Changing a minibinder against an Escherichia coli transcriptional regulator

Target sequence: MRGEGGVPEEQYWLLIEISSIHSEKVINALRDYMVFGGRRKDVCKRYGVSQSYFSCSLKRFLYIHQVVGRLVFFYMSEKDIPYAE

Starting binder sequence: NMKKEIEEVIKLAEEVIKEAEKVLEEKGLEKIYEFYKRAIEESLEVAEDEDEEFRRRFKEYLKALRKDVERFAKKN

This is the structural model for those sequences.
């Protein structure tokens, strides 16, 4: 799982753009993690980010990823997608 | 206990991925299915952390996504 399919790079940058994540070190570590399947310890060491700070940032990123997933159904064919309200 | 809660989240995630595959990929919406699968799989990587709030929110997301997928299947 970790070493195979990752988030497409273009998708990663869009998610970052709407996030409140601004640290260059964290953004680079998250990119390696999310796009290229790097392991948490490796990317943290490589970019000089504490594992605690990385974990917090990763969870914030994943929350955004999840929320965007909930929005997808609003952007599919409107006659084919049931709206909750 | 935490180990049981993590196992429940994993099981739910696997069920949601399977349901999403049946509804979305089989109807030609492969990129949308892959988006959900990736989001779920990445979230599972951190679900074993001792962060009950993240697990709770992730479980809520999975339940909500399942409902969205089921509604889509009924309309299409």

All structures here, and every gain or loss in binding, are computed predictions that no measurement has confirmed.

1. What do Arg38→Phe and Ala64→Gly do to the starting binder? Result: Predicted binding is greatly improved. Arg38, in helix 2, meets only target Gly6, hydrogen-bonding to its backbone. Phe38 gives up that bond but lies against target Gly6, Val7, Met34 and His65, a patch that seems suited to an aromatic ring. In helix 3, Gly64 retains little of alanine's contact with target Arg70. The ring is the likelier contributor, though the changes come together. This design becomes the parent, the base for further changes.

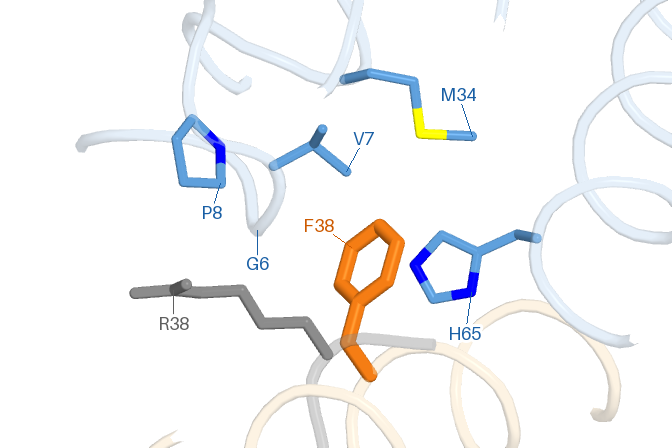
Arg38→Phe beside target Gly6, Val7, Met34 and His65, with the old side chain gray, the new one orange and target residues blue. The close-ups each come from a single predicted structure, whose polar contacts are dashed; the text follows the consensus of the predictions, so the two can differ.

2. How does the parent respond to Phe35→Gln with Arg71→Ser? Result: The pair is predicted to stabilize the complex. Phe35 rests against target Gln11, His65, Val68 and Gly69, whereas Gln35 hydrogen-bonds to Gln11 and His65, suggesting that an amide suits these polar neighbors. Binder position 71 makes no lasting contact with either side chain, although its share cannot be separated. Both changes are carried forward.

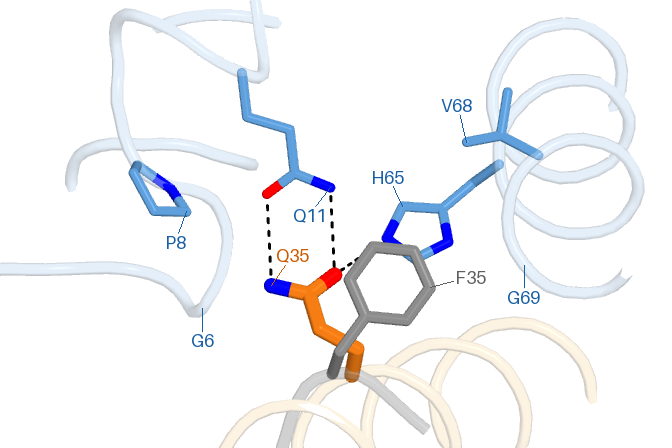
Phe35→Gln near target Gln11, His65, Val68 and Gly69.

3. What follows from Asp49→Ile and Tyr61→Trp? Result: Predicted binding is reduced. Asp49, in a binder loop, hydrogen-bonds to target Ser55 and forms a salt bridge with Lys59. Isoleucine can do neither and only grazes target Arg40. Trp61 keeps tyrosine's contacts with target Gln66 and Arg70 and adds a bond to the Gln66 backbone, so the lost carboxylate is the more probable cause. Design 2 remains the parent.

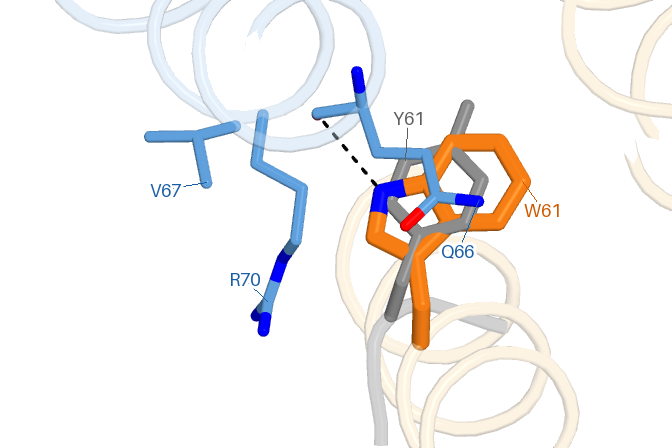
Tyr61→Trp beside target Gln66, Val67 and Arg70.

4. What is the effect of Ser43→Asp? Result: It is predicted to be very harmful. In the parent, Ser43 of helix 2 hydrogen-bonds to target Gln66. With aspartate, the binder cannot be reliably placed on the target, so there are no new contacts to interpret. A larger, charged group may fit poorly here. Serine stays.

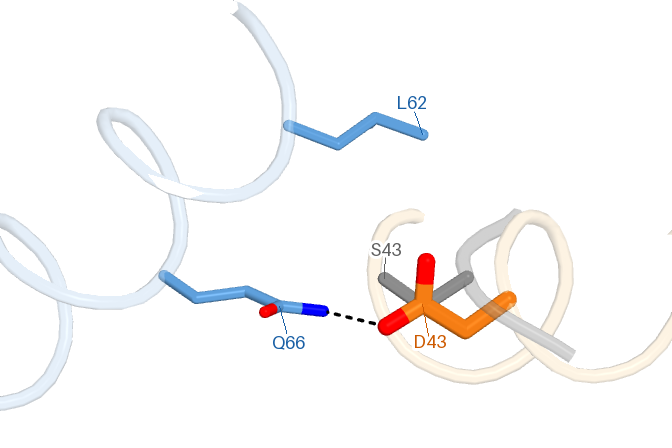
Ser43→Asp near target Leu62 and Gln66.

5. What happens with Glu42→Ala? Result: This change is predicted to destabilize the complex strongly. Glu42 hydrogen-bonds to target Tyr33 and lies along Tyr33 and Leu62, which alanine scarcely reaches. Binder Gln35 and Phe38 also lose interactions with target His65, and a new bond from binder Glu45 to target Tyr33 does not compensate. Glutamate probably supplies both reach and a polar tip, and it is retained.

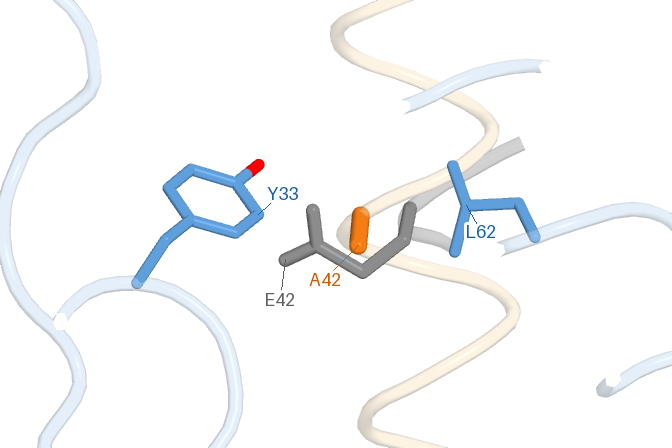
Glu42→Ala beside target Tyr33 and Leu62.

6. How do Phe38→Leu and Tyr61→Leu fare together? Result: Predicted binding is sharply reduced. The parent's Phe38 covers target Gly6, Val7, Met34 and His65, while its Tyr61 lies against target Gln66 and Arg70. With two leucines, no dependable binding arrangement emerges. Losing the broad aromatic faces may be responsible, but the blame cannot be divided. Neither change is kept.

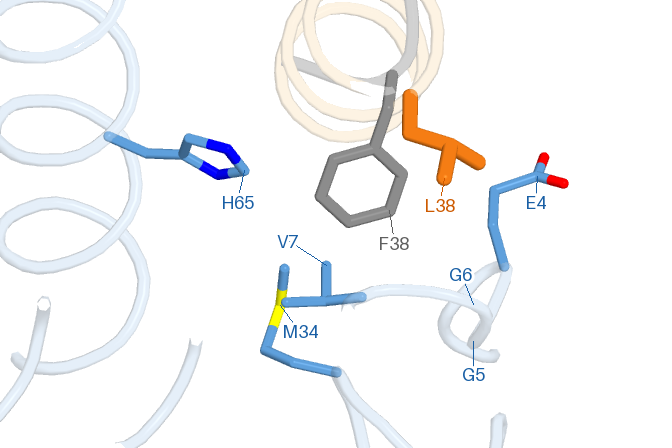
Phe38→Leu near target Gly6, Val7, Met34 and His65.

7. What about Leu24→Gln with Phe38→Ile? Result: These changes are predicted to be very harmful. Leu24, in helix 1, touches target Phe73, and glutamine does not hold that contact. Ile38 keeps target Gly6 but loses Val7, Met34 and His65. Both changes give up nonpolar contact, so either could account for the loss. The parent stands.

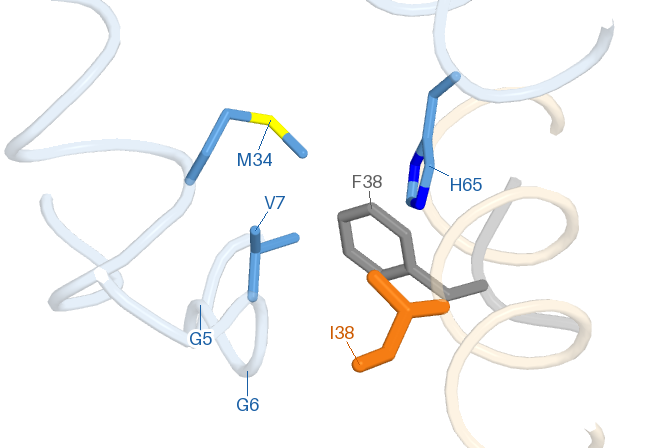
Phe38→Ile beside target Gly6, Val7, Met34 and His65.

8. What does Phe38→Ala do by itself? Result: Predicted binding is greatly reduced. Alanine leaves the patch at target Gly6, Val7, Met34 and His65 and merely brushes Gly5. Binder Gln35 also loses its bond to target His65. This single change isolates the value of Phe38, and together with the leucine and isoleucine designs it suggests that the patch needs a large, flat side chain. Phe38 stays.

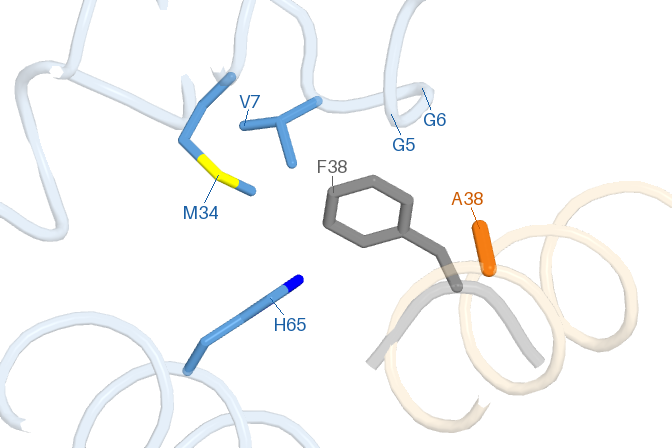
Phe38→Ala near target Gly5, Gly6, Val7, Met34 and His65.

9. How does Phe54→Arg affect the complex? Result: It is predicted to be strongly destabilizing. Phe54, in helix 3, leans on target Lys59 and Leu62, while arginine contacts only Lys59. Binder Asp49 and Asp51 lose close contact with that lysine, and Asp49 loses its bond to target Ser55. A positive charge beside the lysine plausibly disturbs this acidic loop. The change is dropped.

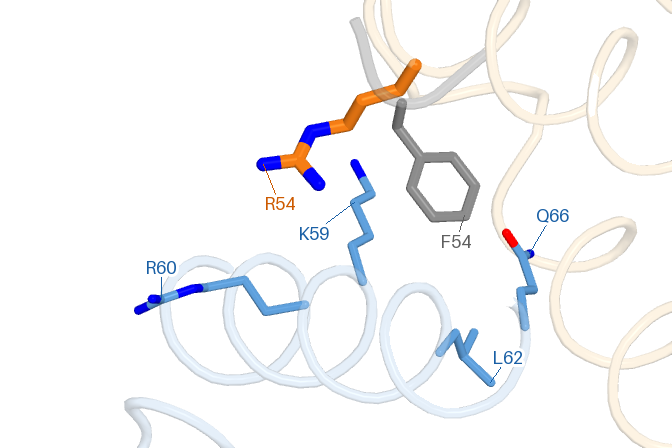
Phe54→Arg beside target Lys59, Arg60 and Leu62.

10. What comes of Arg57→Gln? Result: The change is predicted to be harmless, with binding essentially unchanged. Both side chains rest against target Tyr63, so this helix 3 contact apparently needs no positive charge. Binder Glu42 picks up a salt bridge with target Arg2, without evident benefit. Design 2 continues as the parent.

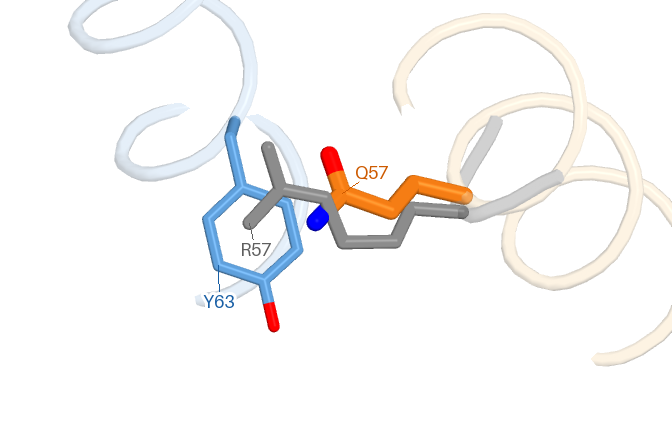
Arg57→Gln beside target Tyr63.

11. What is the outcome of Ala39→Asn? Result: Predicted binding is improved. Alanine, in helix 2, only touches target His65. Asparagine nestles against His65 and Gln66 and hydrogen-bonds to both, as well as to the backbone of target Leu62. Its amide can donate and accept hydrogen bonds, which probably suits this polar site. Elsewhere, binder Glu42 gains a salt bridge with target Arg2, while binder Phe38 and Phe54 lose target His65 and Leu62, respectively. This design becomes the parent.

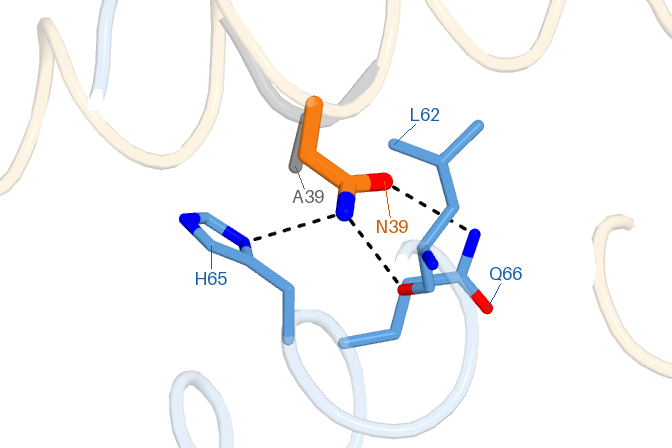
Ala39→Asn among target Leu62, His65 and Gln66.

12. How do Tyr36→Arg and Asn39→Pro compare with the parent? Result: They are predicted to destabilize the complex severely. Tyr36 bonds to the backbone of target Gly69 and contacts Phe73, whereas arginine touches Val72 instead. Pro39 still meets target His65 but loses asparagine's hydrogen bonds, and binder Gln35 loses its own. Proline may also distort helix 2, though its effect is not isolated. Both changes are discarded.

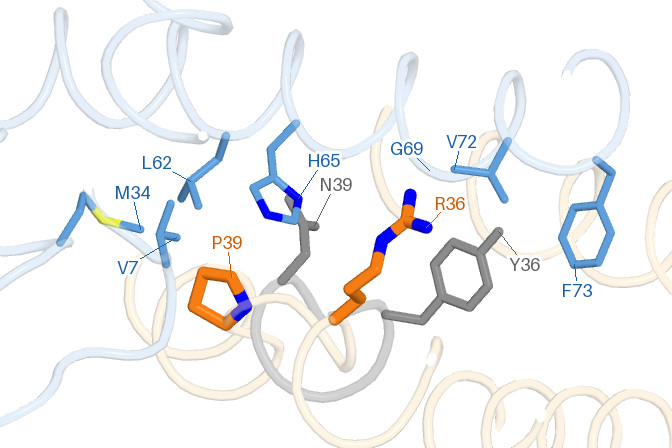
Asn39→Pro and Tyr36→Arg near target Leu62, His65, Gly69, Val72 and Phe73.

13. What do Leu65→Tyr and Asp68→Ile do in helix 3? Result: Predicted binding is much reduced. Leu65 lightly touches target Arg70 and Phe73, and tyrosine finds no lasting partner. Ile68 preserves aspartate's contact with target Phe73 but cannot form its salt bridge with Arg70. Binder Leu29 and Phe72 also lose target Met76. The missing charge pair is a plausible cause, as is the added bulk at binder position 65. Design 11 remains the parent.

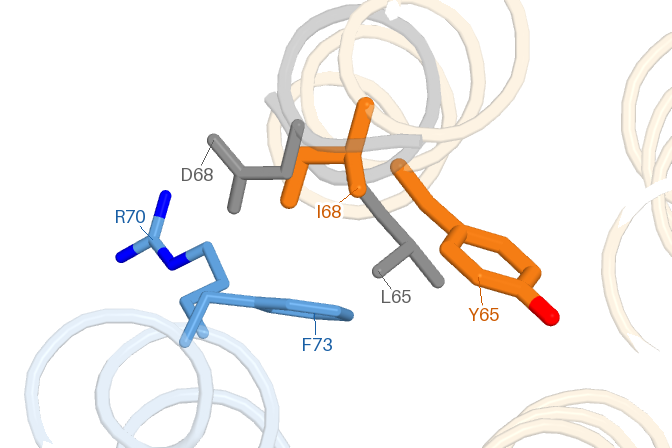
Asp68→Ile and Leu65→Tyr beside target Arg70 and Phe73.

14. What happens when Glu45→Gln joins Val46→Tyr? Result: Predicted binding is about unchanged. Glu45 hardly reaches target Tyr33, while glutamine hydrogen-bonds to Tyr33 and Arg40. Val46 touches target Lys59, and tyrosine extends this to Leu58 and Ser55, bonding to the serine. However, binder Asp49 loses its bond to that serine, and Asp49 and Asp51 lose close contact with target Lys59. Gains and losses seem to cancel, and the pair is not adopted.

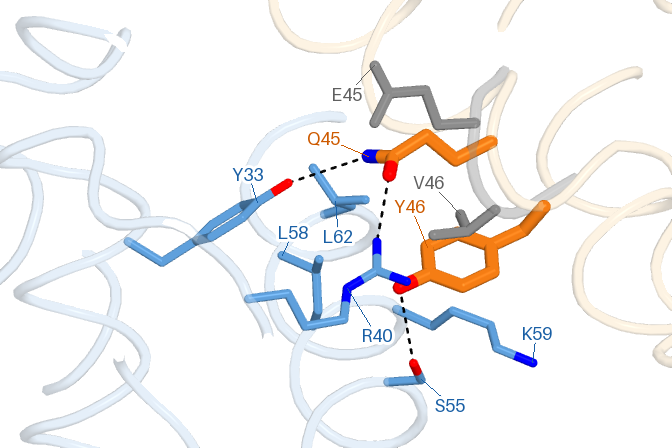
Val46→Tyr and Glu45→Gln near target Tyr33, Arg40, Ser55, Leu58 and Lys59.

15. How does the binder take Gln35→Leu with Arg57→Ile? Result: The combination is predicted to be very harmful. Leu35 stays against target His65 but cannot make glutamine's hydrogen bonds to Gln11 and His65. Ile57 touches target Tyr63 just as arginine does. This points toward binder position 35, in keeping with design 2, although neither design changes it alone. The parent is retained.

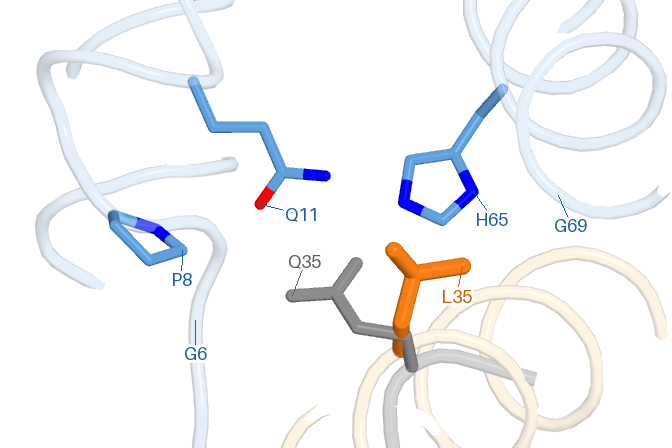
Gln35→Leu beside target Gln11 and His65.

16. What is the effect of Phe38→Tyr and Phe72→Trp? Result: They are predicted to destabilize the complex. Tyr38 keeps phenylalanine's contacts with target Gly6, Val7 and Met34, and its hydroxyl adds no bond. Trp72, in helix 3, holds target Phe73 but loses Met76. Binder Glu42 also loses its salt bridge with target Arg2. Either larger side chain may fit less well, and both phenylalanines stay.

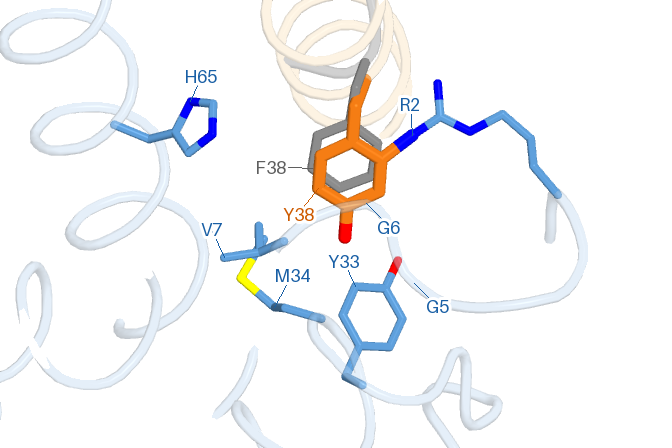
Phe38→Tyr near target Arg2, Gly6, Val7 and Met34.

17. What follows from Ser43→Asn with Tyr61→Asn? Result: Predicted binding is steeply reduced. Asn43 loses serine's bond to target Gln66 and only skims Leu62. Asn61 makes faint contact with target Tyr63 and Gln66, where tyrosine lies firmly against Gln66 and Arg70. Binder Asn39 loses its bond to target Gln66 too, so the pair appears to loosen the whole grip on that residue. Neither change is carried forward.

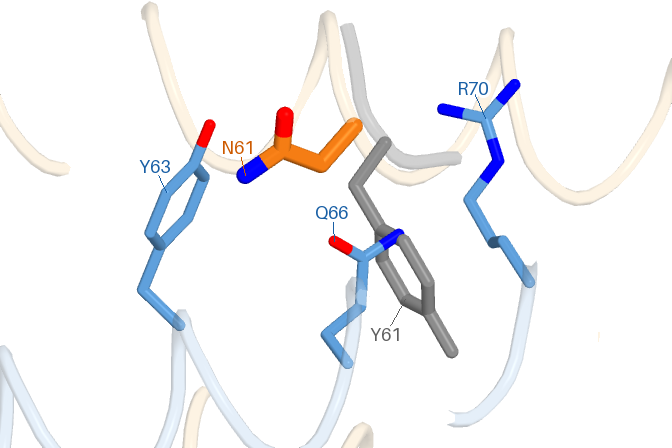
Tyr61→Asn beside target Tyr63, Gln66 and Arg70.

18. How do Asp49→Glu and Tyr61→Gln fare? Result: The pair is predicted to be harmful. The longer Glu49 still bonds to target Ser55, but its salt bridge moves from Lys59 to Arg40. Gln61 contacts target Tyr63 and Gln66 and replaces tyrosine's packing against Arg70 with a hydrogen bond. Meanwhile, binder Asn39 and Ser43 lose their bonds to target Gln66, which may outweigh the new interactions. The parent stands.

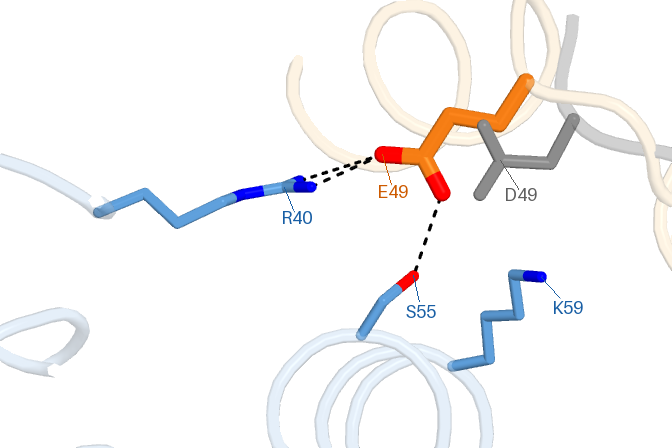
Asp49→Glu near target Arg40, Ser55 and Lys59.

19. What does Ser43→Met do? Result: It is predicted to destabilize the complex strongly. Methionine lies against target Leu62 and Gln66 but lacks serine's hydrogen bond to Gln66. Binder Phe38 loses target Val7, and binder Asp49 loses its bond to target Ser55. Since aspartate and asparagine also appear in much poorer designs, this site probably has room only for a small polar side chain. Serine is kept.

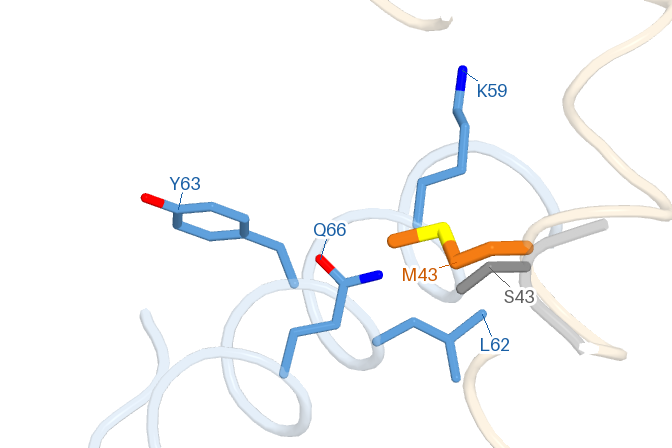
Ser43→Met among target Lys59, Leu62, Tyr63 and Gln66.

Design 11 is the best overall, with predicted binding greatly improved over the start and a confidently modelled interface. It carries Phe35→Gln, Arg38→Phe, Ala39→Asn, Ala64→Gly and Arg71→Ser.

Its sequence is: NMKKEIEEVIKLAEEVIKEAEKVLEEKGLEKIYEQYKFNIEESLEVAEDEDEEFRRRFKEYLKGLRKDVESFAKKN

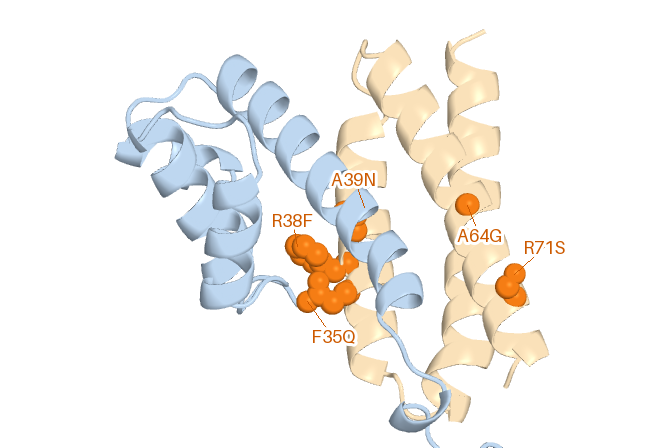
The whole final complex, with the target pale blue, the binder pale orange and side chains that differ from the start as orange spheres.

What does this target want from a binder? The predictions favor an interface centered on binder helix 2. Single changes support a flat aromatic Phe38 over target Gly6, Val7 and Met34, an amide at Asn39 for target His65 and Gln66, a long acidic Glu42 reaching target Tyr33, and a small Ser43 bonding to target Gln66. In helix 3, they favor nonpolar Phe54 over arginine beside target Lys59, while position 57 accepts either arginine or glutamine.

Paired changes give less certain support to a polar Gln35 for target Gln11 and His65, and to Asp49 and Asp68 opposite target Lys59 and Arg70. They also favor keeping Tyr61 against target Gln66 and Arg70, and Leu24, Tyr36 and Phe72 around target Phe73.

The predictions argue against shrinking binder positions 38 or 42, enlarging 43, putting proline into helix 2, or swapping the polar and acidic anchors for hydrophobic residues. They also give no reward to new contacts that come at the cost of the existing hold on target Ser55, Lys59 or Gln66.